User: What surface does this minibinder cover on its target, a DUF1330 domain-containing protein from Pseudomonadota?

Target: MAGPKEINDELIAGLPDTGPVVMVNLLRLRDRAAYKRYSELTMPLIKARGGTVLWAGNGEAVAFGDAEADRWDYVVLVRYPSRAAFLDMMRSPEYAAANVHREQAVAKHVILSSTETYSKMTQAR

Starting binder: SFLFEGNENGKFTAAEVAEKIVELQRMKKEGKITQKEFDELADRLIKGLPPEQKDNLYMALQAYFFNDTDPELEKTLEKLIKKLR

Model: It covers a target helix bearing Tyr35, Lys36, Ser39, Glu40, Met43 and Lys47, along with the neighboring strand residues Val53 and Asn58. The 85-residue binder lays its third helix against this surface, with support from its fourth. All structures and binding effects here are computed, and only experiments could confirm them.

User: What does Gln62Arg/Asn67His do in the binder's third helix?

Model: Predicted affinity decreases sharply. In the parent sequence, meaning the best design so far, Gln62 hydrogen-bonds to target Ser39 and rests against Met43, while Asn67 hydrogen-bonds to the backbone of target Val53. The variant has no reliable bound structure, and the effects of its mutations cannot be separated.

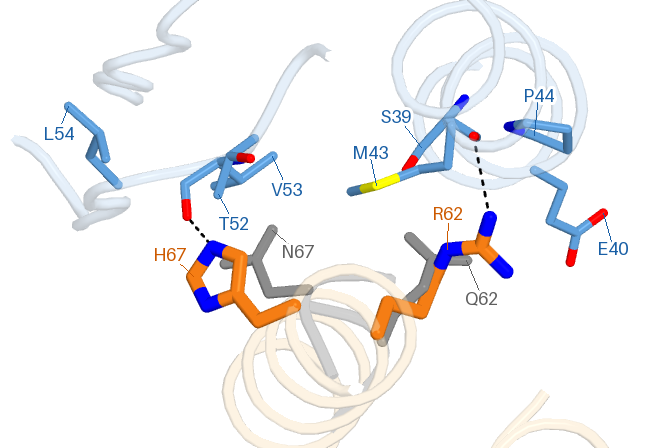
Gln62Arg/Asn67His near target Ser39, Met43 and Val53, with old side chains in gray, new ones in orange and target residues in blue. Here and below, any dashes link polar atoms that lie close in one sampled model; only those that persist from model to model count as bonds in the text.

User: What about Leu84Glu, in the fourth helix?

Model: This is a much poorer predicted binder. Leu84 only grazes target Lys36, and the variant cannot be placed with confidence, so the contacts do not explain the loss.

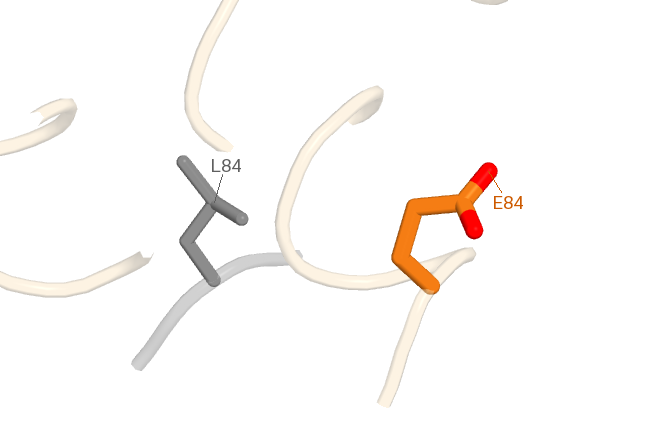
Leu84Glu overlaid on the parent's pose, with no target residue close enough to draw.

User: And Met59Ile, in the third helix?

Model: Predicted affinity decreases steeply. Met59 lies against target Tyr35, whereas the isoleucine variant yields no dependable pose. A shorter, branched side chain may fit this spot less well than flexible methionine.

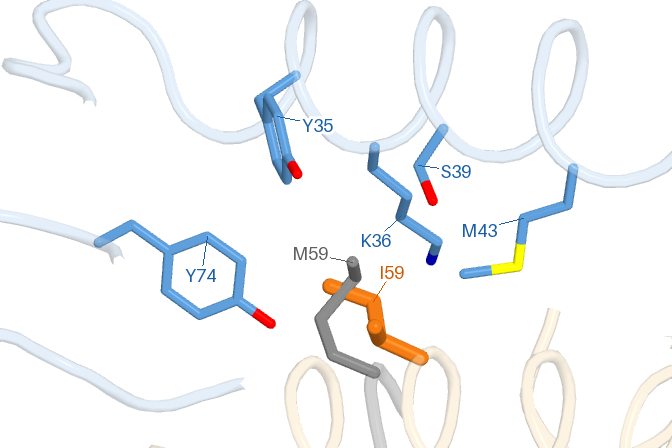
Met59Ile beside target Tyr35, Lys36 and Tyr74.

User: How does Gln62Met fare?

Model: Predicted affinity is about the same, so the parent sequence stays. Methionine gives up the hydrogen bond to target Ser39 but touches Glu40 and Met43, perhaps compensating through packing. Elsewhere, binder Glu19 loses its salt bridge to target Arg125.

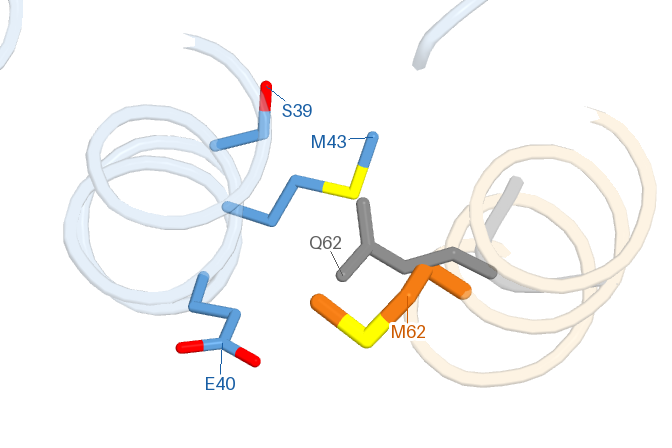
Gln62Met with target Ser39, Glu40 and Met43.

User: What happens with Asp55Trp, also in the third helix?

Model: Predicted affinity increases, and this variant becomes the parent sequence. Aspartate forms a salt bridge with target Lys36. Tryptophan instead nestles among target Leu29, Arg32, Tyr35, Lys36 and Tyr74 and hydrogen-bonds to the Arg32 backbone. Covering these rings and hydrocarbon segments with a broad indole is probably worth more than the charge pair.

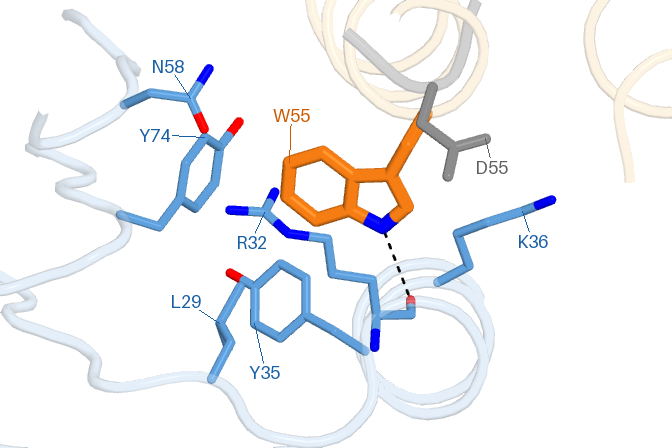
Asp55Trp among target Leu29, Arg32, Tyr35, Lys36 and Tyr74.

User: And Tyr58Phe/Asn67Phe?

Model: It is a better predicted binder, and both mutations carry forward. Binder Phe58 still lies against target Lys36 and Glu40, without tyrosine's hydrogen bond to Glu40. Phe67 trades the hydrogen bond to target Val53 for packing against Met43, Ile46, Lys47, Thr52 and Val53. The added nonpolar contact may help, though neither mutation is tested alone.

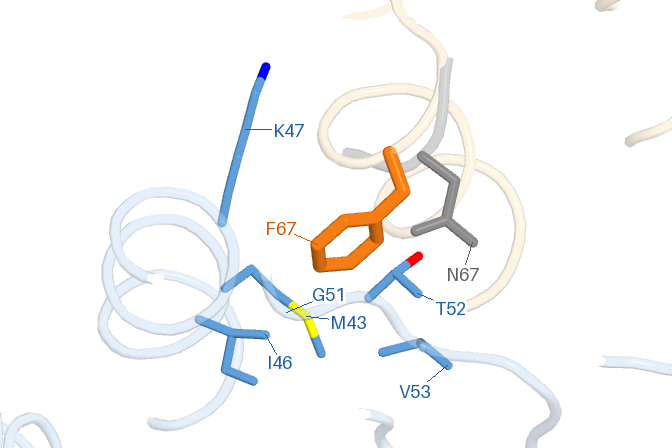
Asn67Phe near target Met43, Ile46, Lys47 and Val53.

User: What does Asp at 55 do in the combination Trp55Asp/Phe65Trp/Phe67Asn?

Model: Predicted affinity for the combination decreases greatly. Asp55 recovers its salt bridge to target Lys36 but surrenders the indole's broad packing, and Asn67 returns to bonding with the target's Val53 backbone. Trp65 reaches target Met43, Pro44 and Lys47, where Phe65 has no lasting contact. Losing Trp55 plausibly contributes, given its benefit as a single mutation.

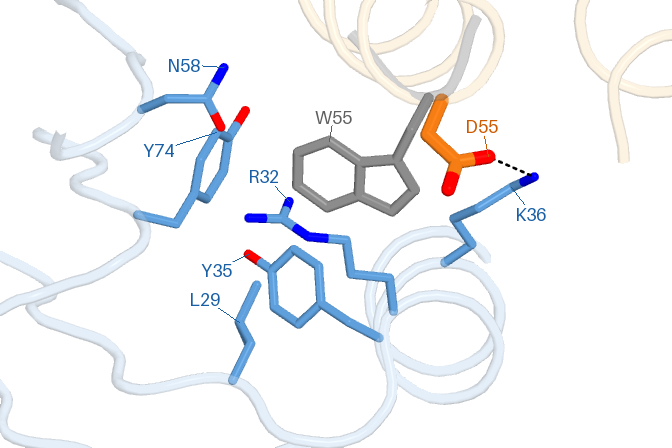
Trp55Asp among target Leu29, Arg32, Tyr35, Lys36 and Tyr74.

User: How about Phe65Trp/Phe66Val/Phe67Asn?

Model: This is a far better predicted binder and the new parent sequence. Trp65 covers target Met43, Pro44 and Lys47, and its backbone hydrogen-bonds to Lys47. Val66 touches target Met43, Lys47 and Val53, where Phe66 lies against Met43 and Pro44. Asn67 exchanges wider packing for the hydrogen bond to the target's Val53 backbone.

The previous variant shares Trp65 and Asn67, so the gap between the two comes from keeping Trp55, adding Val66, or both.

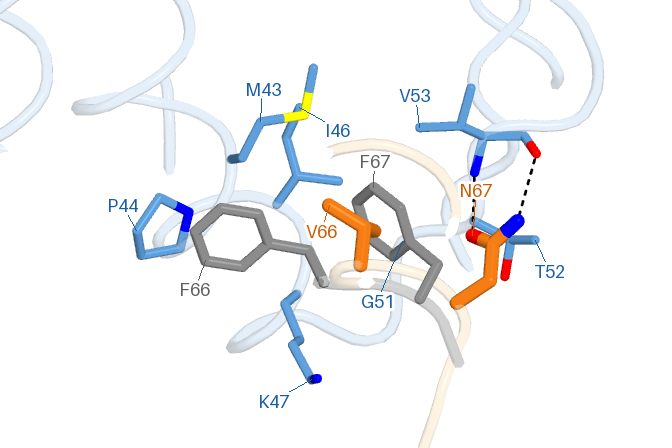
Phe66Val/Phe67Asn beside target Met43, Lys47, Thr52 and Val53.

User: What does Ile81Leu do in the fourth helix?

Model: It leaves predicted affinity essentially unchanged and is not kept. Ile81 only brushes target Glu40 and leucine makes no persistent contact, which suggests little is at stake in this swap.

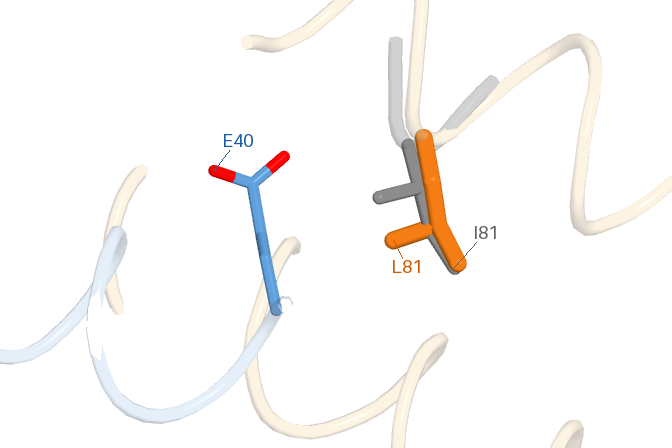
Ile81Leu near target Glu40.

User: And Glu74Gln, in the same helix?

Model: Predicted affinity holds roughly level, and the parent sequence stays. The salt bridge from binder Glu74 to target Lys47 fades to a marginal contact, while the backbone of binder Val66 gains a hydrogen bond to that lysine. The charge pair appears dispensable.

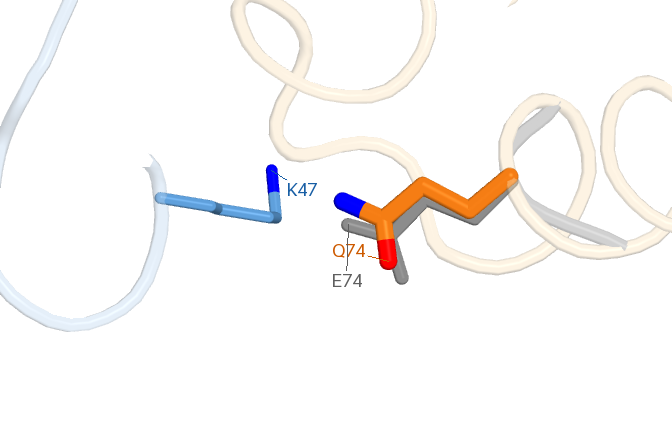
Glu74Gln beside target Lys47.

User: What comes of Phe58His/Met59Phe/Trp65Tyr?

Model: The result is a much poorer predicted binder. Each new side chain keeps its predecessor's target partners: Lys36 and Glu40 for His58; Tyr35, Lys36, Ser39 and Tyr74 for Phe59; and Met43, Pro44 and Lys47 for Tyr65. Among other shifts, binder Gln62 loses a hydrogen bond to the target's Glu40 backbone. The fit may be less snug, but the contacts single out no cause.

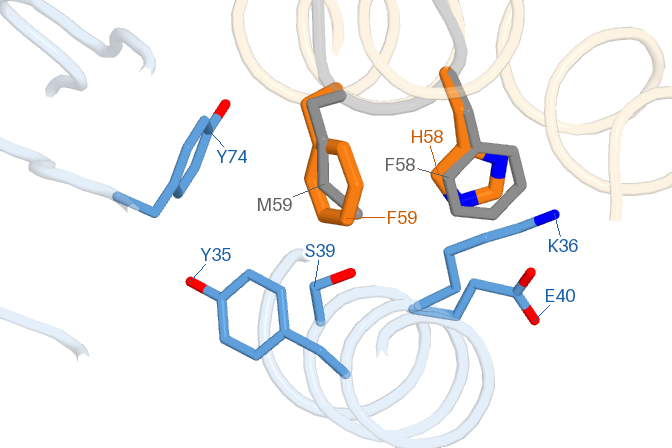
Phe58His/Met59Phe with target Tyr35, Lys36, Ser39, Glu40 and Tyr74.

User: How does Asn56Thr/Leu84Asp compare?

Model: Predicted affinity decreases by a wide margin. Thr56, in the third helix, preserves the hydrogen bond to target Asn58. Asp84 loses the backbone hydrogen bond that Leu84 now makes to target Lys36, and binder Trp55 also slips off that lysine. The earlier Leu84Glu result casts suspicion on the acidic residue, although threonine may contribute.

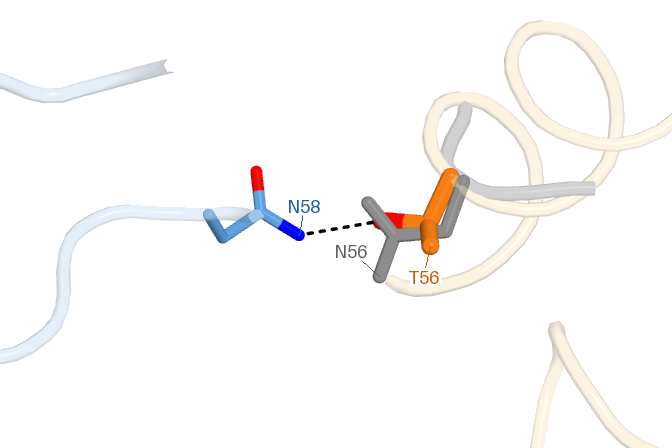
Asn56Thr beside target Asn58.

User: What about Met59Trp?

Model: It is a poorer predicted binder. Tryptophan retains target Tyr35 and Tyr74 and reaches Met43, Val53, Ala56 and Val76, but leaves Lys36 and Ser39. A wider reach need not mean a better fit, and the rigid ring may be too bulky here.

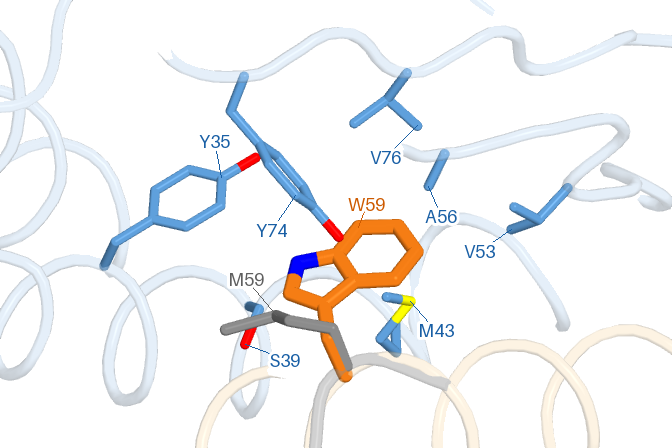
Met59Trp among target Tyr35, Met43, Val53, Tyr74 and Val76.

User: What does Leu84Glu do in the current parent sequence?

Model: Predicted affinity decreases. The backbone hydrogen bond to target Lys36 survives, but binder Gln62 loses its bond to the target's Glu40 backbone, and binder Arg26 approaches the similarly charged target Arg125. Leucine may help position the binder's helices in a way that acidic side chains cannot.

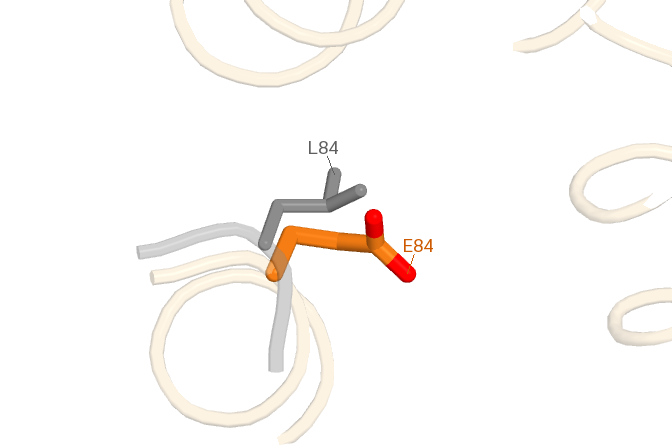
Leu84Glu, with no target residue near enough to show.

User: And Met59Tyr/Trp65Val?

Model: This variant is a far poorer predicted binder. Tyr59 keeps methionine's partners and adds a hydrogen bond to the target's Lys36 backbone. Val65 retains its backbone bond to target Lys47 but loses the packing on Met43, Pro44 and Lys47. Binder Trp55 also loses contact with target Tyr35 and Lys36 and its hydrogen bond to Arg32, so both tryptophan sites seem to suffer.

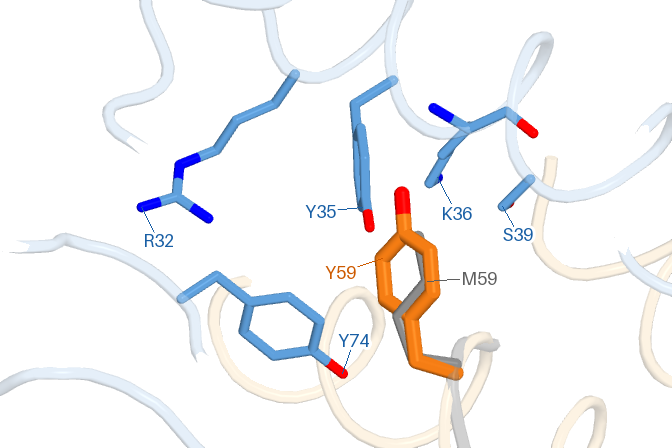
Met59Tyr near target Arg32, Tyr35, Lys36 and Tyr74.

User: How does Trp55Asp/Phe58Lys fare?

Model: Predicted affinity decreases markedly. Asp55 and Lys58 form salt bridges with target Lys36 and Glu40, respectively, but the aromatic packing disappears and binder Met59 loses touch with target Tyr74. Matching charges seems a poor substitute for covering this surface.

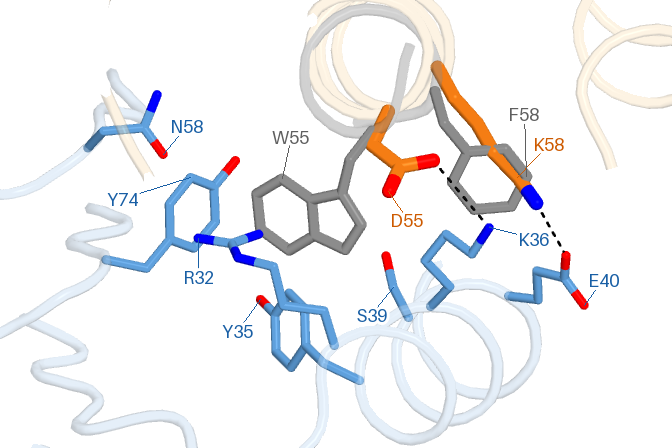
Trp55Asp/Phe58Lys with target Arg32, Tyr35, Lys36 and Glu40.

User: Which design is best overall?

Model: The variant carrying Asp55Trp/Tyr58Phe/Phe65Trp/Phe66Val relative to the start. It is a far better predicted binder than the starting design, with a confidently modelled interface.

Its sequence: SFLFEGNENGKFTAAEVAEKIVELQRMKKEGKITQKEFDELADRLIKGLPPEQKWNLFMALQAYWVNDTDPELEKTLEKLIKKLR

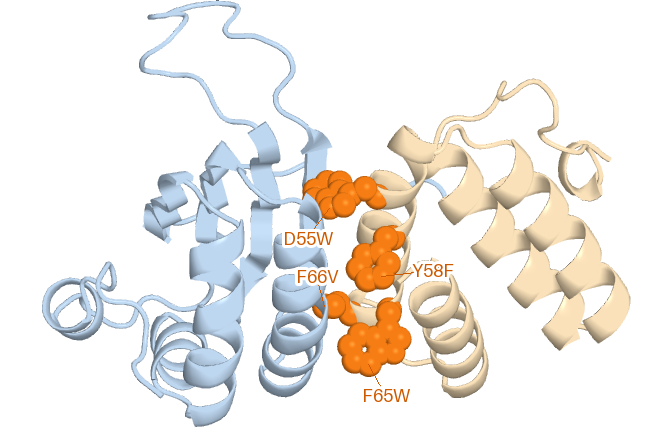
The whole complex, with the target in pale blue, the binder in pale orange and side chains that differ from the start as orange spheres.

User: What does this target want from a binder?

Model: The predictions favor a third helix with a large aromatic group toward each end of its binding face: Trp55 against target Leu29, Arg32, Tyr35, Lys36 and Tyr74, and Trp65 over target Met43, Pro44 and Lys47. Between them, they favor Phe58 and a flexible Met59, with glutamine or methionine at 62. Compact Val66 and hydrogen-bonding Asn67 meet the target strand at Val53, while binder Asn56 bonds to target Asn58. Support for the choices at 58 and 65 to 67 comes only from combined mutations.

In the fourth helix, the predictions favor keeping Leu84 and tolerate conservative changes at 74 and 81. They weigh against isoleucine or aromatic rings at 59, acidic residues at 84, and giving up aromatic packing to gain salt bridges.